Q: Which residue stands out at this site?

A: A tyrosine on one of the target's helices, which the starting binder approaches from several sides, using both its ring and its hydroxyl. The target is a DUF5071 domain-containing protein from Paenibacillaceae, and the binder is a 65-residue minibinder. Every structure and binding outcome here is computed, with no measurement behind it.

Q: These are the starting sequences.

Target: MYGMAITTAGKNSAYDEVQKKLDELGREVGLLDHDYVEREILSYIKDNLVTKSWKNAQHWIGAALIHPSSRYLDYFLMVLSEEDPNAPHYWVLDVIQYMPENISNLALPALKKLSEQINSSWSAAVIEKYFETVVWNDENAEDFISTLVTSNNELVALRAKYWMETFEVERKEEEEEDLVGNETDD

Binder: RRSKVTINFFDPDNGPGILSLSYNPRRDTWILSDDYDVFEITEEEAEEVMDDMVDEGFGYLVLRA

Where is that tyrosine?

A: It is the target's Y162, met by the binder's N24, R27, I31 and E40. Each design makes its substitutions in the working design, the best binder so far, and is compared with it.

Q: Which way does predicted affinity move with D35P?

A: Sharply downward. The binder's loop residue D35 makes a backbone-to-backbone hydrogen bond with the target's A124. Proline has no amide hydrogen and restricts the backbone, which probably disrupts that pairing. P35 bonds to the target's S123 instead, the pose shifts, and the binder's N8 loses its hydrogen bond to target Y90.

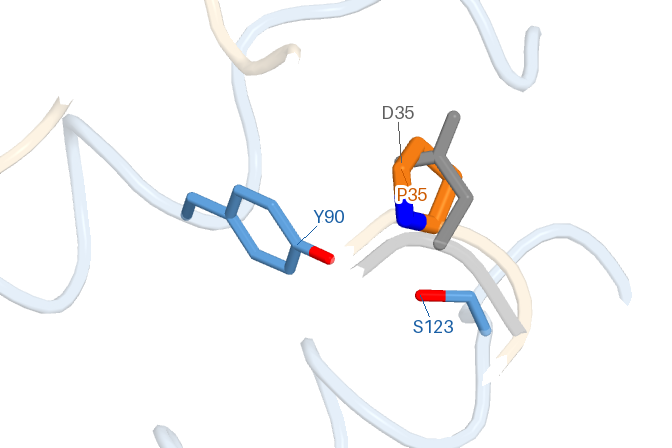
D35P near target Y90 and S123, with the old side chain gray, the new one orange and target residues blue. The close-ups each come from a single predicted structure, whose polar contacts are dashed; the discussion ignores those that don't recur across predictions.

Q: Tell me plainly whether V38W with R64M helps or harms binding.

A: The pair is predicted to harm it greatly. The binder's V38, on strand 4, nestles against the target's A124, E128 and R159, while R64, on strand 5, only grazes the target. The variant has no reliable pose. Tryptophan may be too bulky for the valine's place, though the two substitutions cannot be separated here.

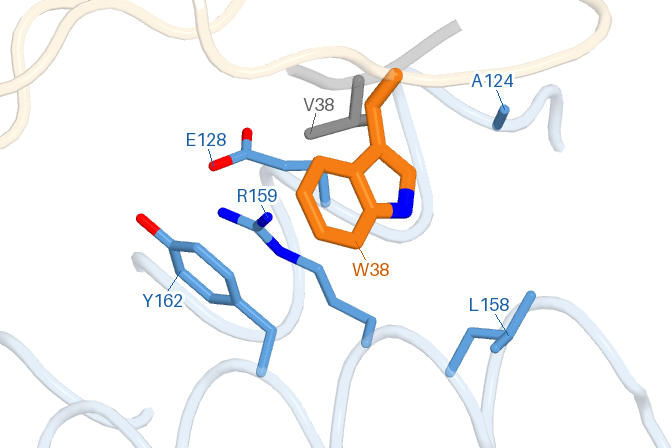
V38W beside target A124, E128, L158, R159 and Y162.

Q: Does V38N make the binder less effective?

A: Yes, far less in the prediction, and no dependable pose emerges. Asparagine is close to valine in size but polar. The target's A124 and the carbon stems of E128 and R159 seem to favor a compact, nonpolar neighbor.

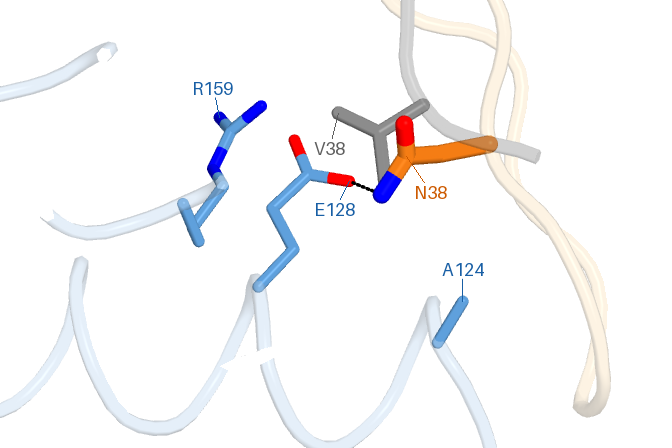
V38N with target A124, E128 and R159.

Q: Does the variant with R27K and R64K bind more tightly than the working design?

A: No, it is predicted to bind much less tightly. The binder's loop residue R27 forms a salt bridge with target E165, lies against Y162 and T166, and hydrogen-bonds to both. The variant cannot be placed with confidence. Lysine keeps the charge but lacks arginine's flat, multi-donor tip, a plausible cause, although the peripheral R64 changes too.

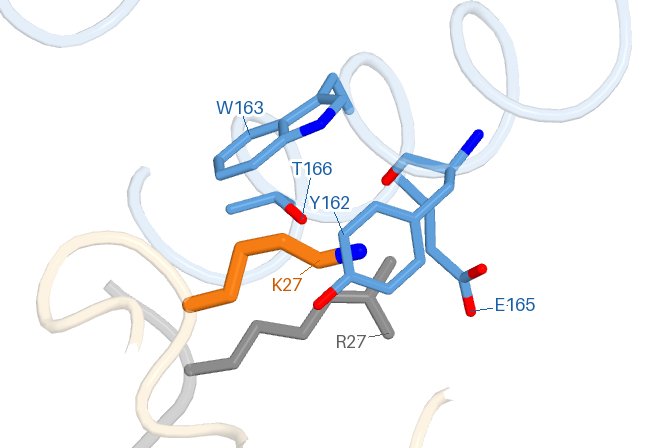
R27K laid onto the earlier design's pose, near target Y162, W163, E165 and T166.

Q: Quick check on G59S: gain, loss or wash?

A: A predicted gain, so it becomes the working design. Neither glycine nor serine at this strand 5 position holds a steady contact with the target, so contacts do not explain it. Serine might help by making the strand less flexible.

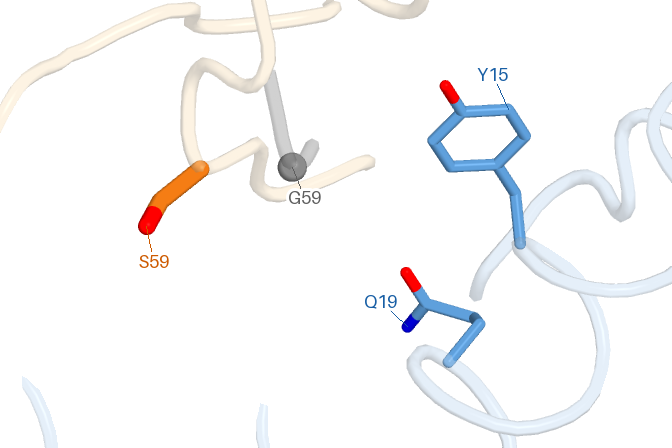
G59S with target Y15 and Q19.

Q: Where does affinity go with G17I and L61I together?

A: Upward in the model, and both are carried forward. The binder's loop residue G17 has no lasting contact, whereas I17 rests on the target's Y90 and W91, taking over from the binder's I18. On strand 5, L61 touches target Y2, and I61 gives that up. The binder also gains a hydrogen bond from G15's backbone to target W91, and packing of Y60 on target Y15. A nonpolar side chain against aromatic rings is a reasonable explanation, but neither substitution is tested alone.

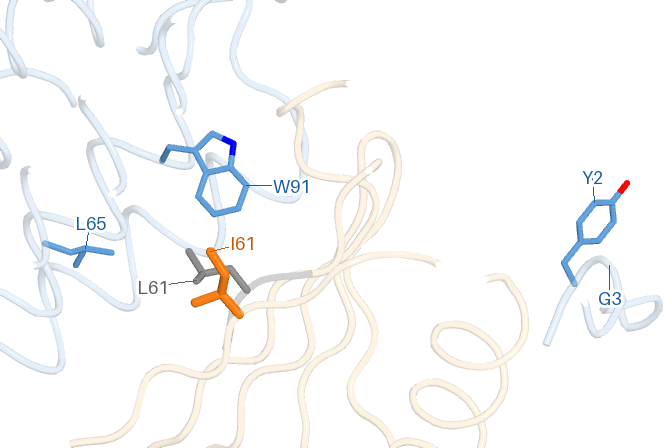
L61I with target Y2, G3, L65 and W91.

Q: Does T6I help or harm?

A: It harms predicted binding severely. The binder's T6, on strand 1, sits against target Y98 and hydrogen-bonds to it through both backbone and side chain. With isoleucine, no trustworthy pose remains. The branched shape survives but the hydroxyl is gone, suggesting that this spot needs a small hydrogen-bonding group.

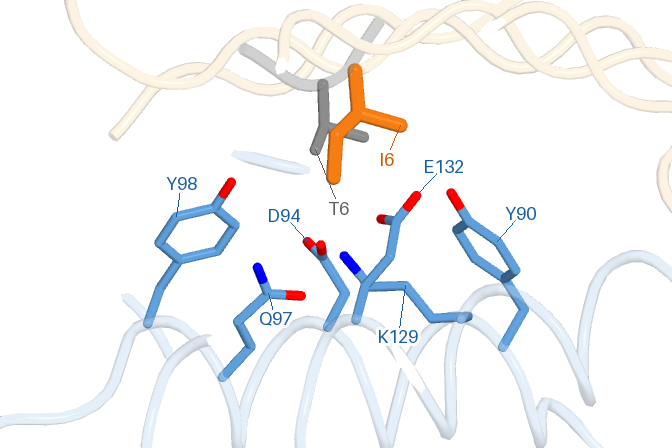
T6I among target Y90, D94, Q97, Y98, K129 and E132.

Q: Is the binder less effective with V5M and V38W?

A: Yes, it is predicted to be much less effective. Binder position 5, on strand 1, only brushes target Y98 as either residue. W38 keeps the target's A124 and R159 but trades E128 for L158, and the pose shifts. Despite some new hydrogen bonds, the binder loses G15's bond to target W91, I31's packing on W163 and E40's on Y162. Crowding by tryptophan would fit both designs containing it, though neither isolates it.

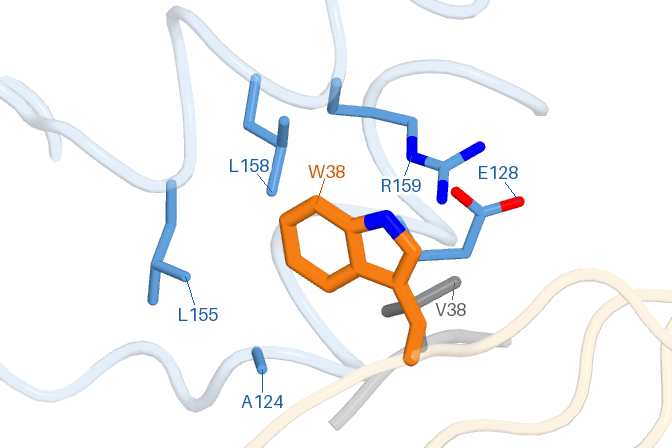
V38W beside target A124, E128, L155, L158 and R159.

Q: Do L32N and D34E give tighter binding?

A: No, the modelled binding is weaker. Binder position 32, on strand 3, has no steady target contact either way, and loop residue E34 keeps D34's backbone bond to target A125. Elsewhere, some contacts appear, while the binder's N8 stops packing on target Y90 and R26 on W136. Losing a leucine might unsettle the binder's fold, but the cause is unresolved.

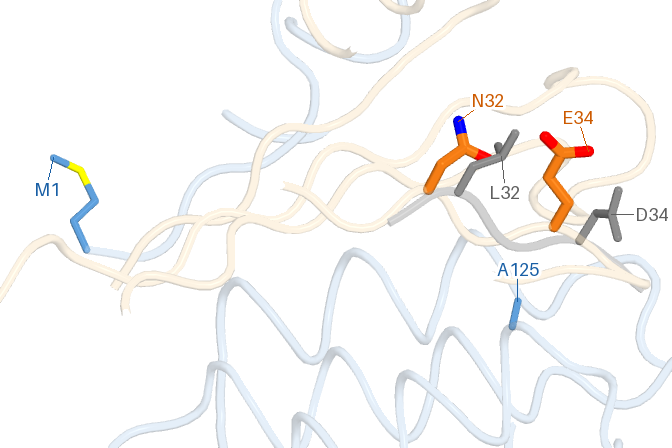
D34E and L32N, with target M1 and A125.

Q: Is E56D a gain, a loss or a wash?

A: A predicted wash, so the working design stays. This position in the binder's helix keeps its negative charge, and neither length of side chain engages the target steadily.

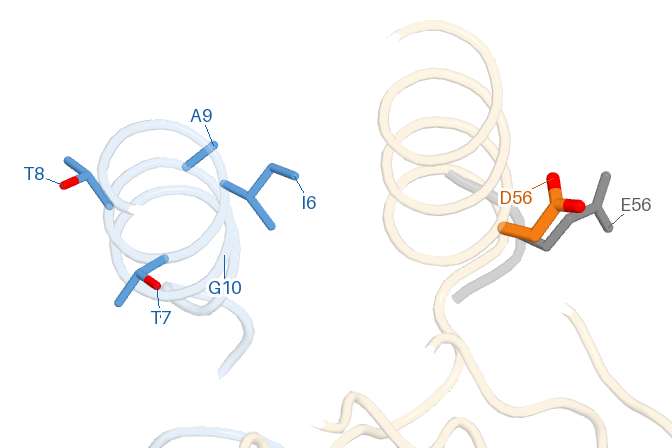
E56D with target I6, T7, T8, A9 and G10.

Q: Which way does F39E move affinity?

A: Essentially nowhere in the prediction, and it is not kept. Replacing a ring with an acid is drastic chemistry, but neither holds a target contact here. Neighbors along a strand point opposite ways, which may explain why position 39 is tolerant between the binder's contacting V38 and E40.

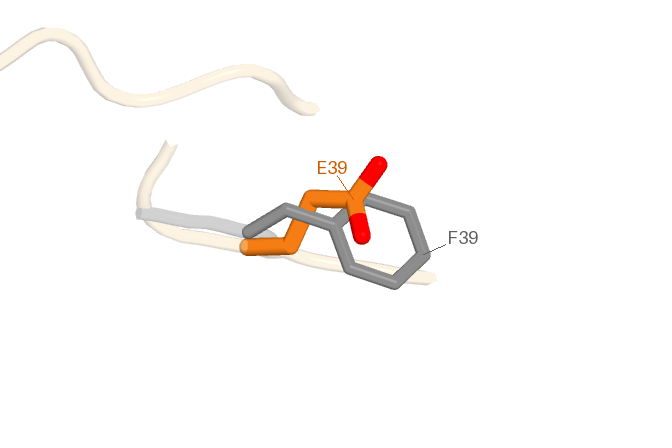
F39E, with no target residue close enough to be drawn.

Q: Is D55A helpful or harmful?

A: Neither, by the prediction, and it is left behind. D55, in the binder's helix, just skims target T8. Alanine drops that touch, and the binder's Y60 stops packing on target Y15, at no evident cost.

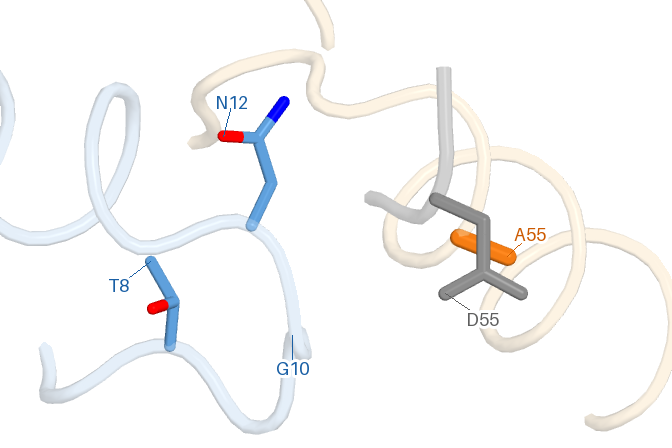
D55A with target T8, G10 and N12.

Q: Does R27H reduce the binder's effectiveness?

A: Yes, the predicted loss is large. The binder's R27 lies along target Y162 and T166 and pairs with E165, whereas the histidine variant finds no convincing pose. Histidine is shorter and mostly uncharged. Taken with the lysine design, this suggests that arginine's reach and shape matter along with its charge.

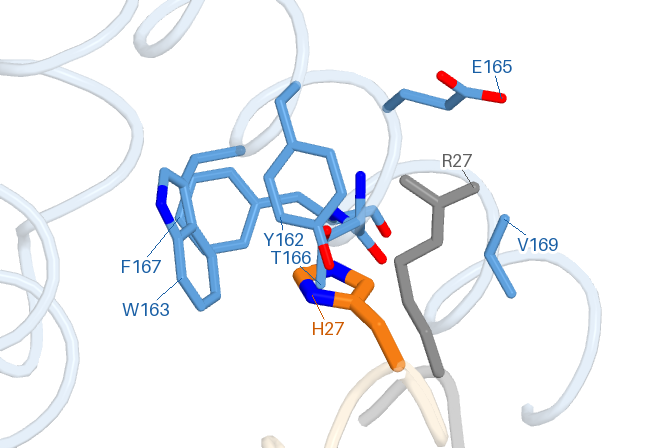
R27H laid onto the earlier design's pose, near target Y162, W163, E165, T166, F167 and V169.

Q: Does the D34T variant hold the target more tightly?

A: No, about as tightly in the model, so D34 stays. Threonine preserves the backbone bond to target A125, although the binder's S20 loses its hydrogen bond to target Y90. A contact made through the backbone plausibly leaves some freedom in the side chain.

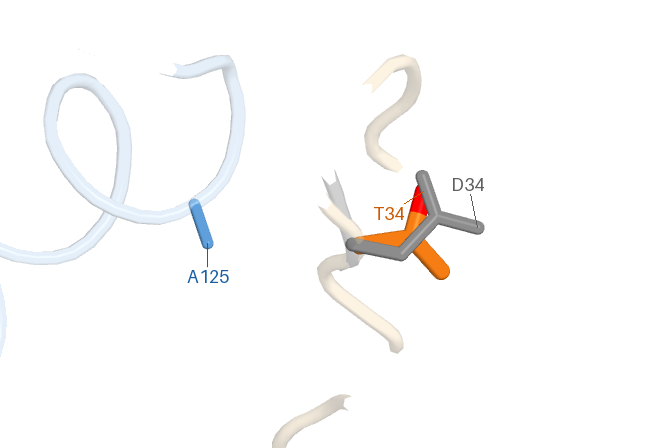
D34T beside target A125.

Q: Gain, loss or wash for S33E?

A: A heavy predicted loss. The binder's small S33, on strand 3, fits against target A125, and the glutamate variant has no credible pose. The longer side chain probably lacks room, and it brings negative charge near the target's E128 and E132.

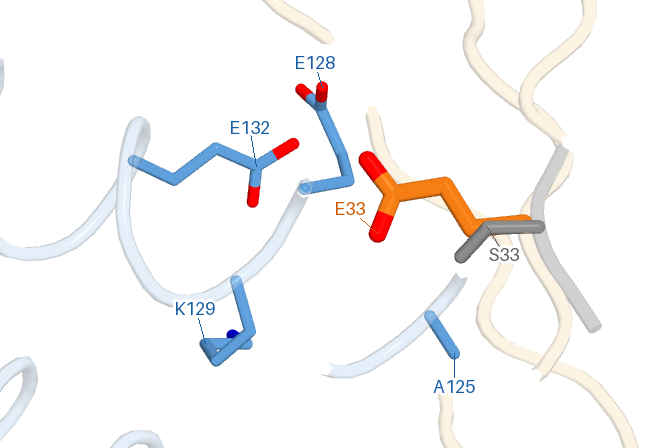
S33E laid onto the earlier design's pose, near target A125, E128, K129 and E132.

Q: What direction does affinity take with D37S?

A: It is predicted to stay about level, and the working design stands. Aspartate and serine in this binder loop both make only glancing contact with target A124, so the charge seems to contribute little.

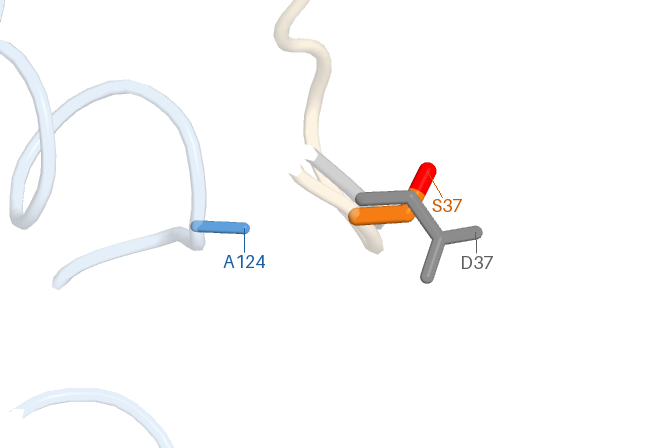
D37S beside target A124.

Q: Do D55E and F58L together help or harm binding?

A: Neither, really, in the prediction, and they are not adopted. The binder's D55 in the helix and F58 in the following loop lightly touch target T8 and Y15, respectively. Both touches disappear, apparently too faint to matter.

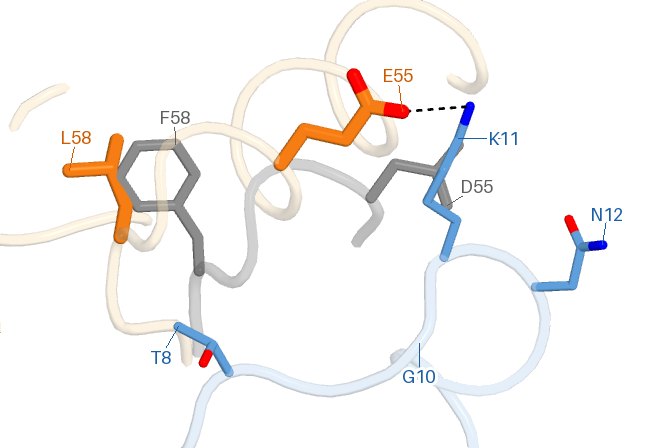
D55E and F58L, with target T8, G10, K11 and N12.

Q: Which design is best overall?

A: The one carrying G59S, G17I and L61I. It is predicted to bind far better than the starting binder, with a confidently modelled interface.

Its sequence: RRSKVTINFFDPDNGPIILSLSYNPRRDTWILSDDYDVFEITEEEAEEVMDDMVDEGFSYIVLRA

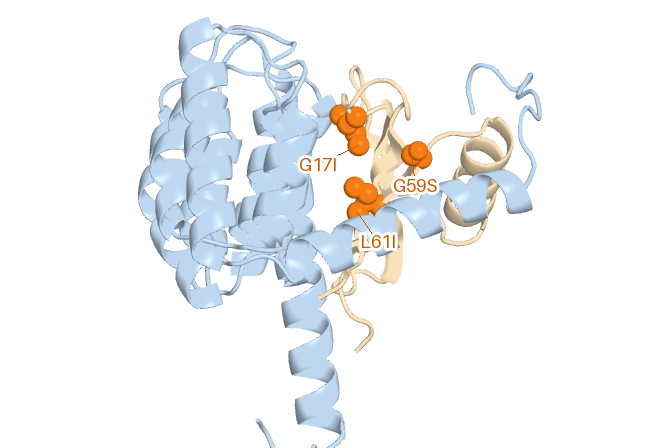
The final complex, with the target pale blue, the binder pale orange and side chains that differ from the start as orange spheres.

Q: What does this target want from a binder?

A: The predictions favor threonine at binder position 6 to hydrogen-bond with target Y98, and arginine at 27 to span target Y162, T166 and E165. They favor a small residue at 33 against target A125, a compact nonpolar one at 38 against target A124, E128 and R159, and a loop at 34 and 35 whose backbone can pair with the target's.

The best design also covers the target's Y90 and W91 with N8, F10, I17 and S20, and meets target Y162 with N24, I31 and E40, although none of these is varied alone. Serine is favored over glycine at 59, and the isoleucines at 17 and 61 are supported as a pair.

The predictions argue against proline at 35, bulk or polarity at 38, glutamate at 33, isoleucine at 6, replacing R27, and combining L32N with D34E. Binder positions 37, 39, 55, 56 and 58 tolerate the substitutions tried, with no predicted benefit.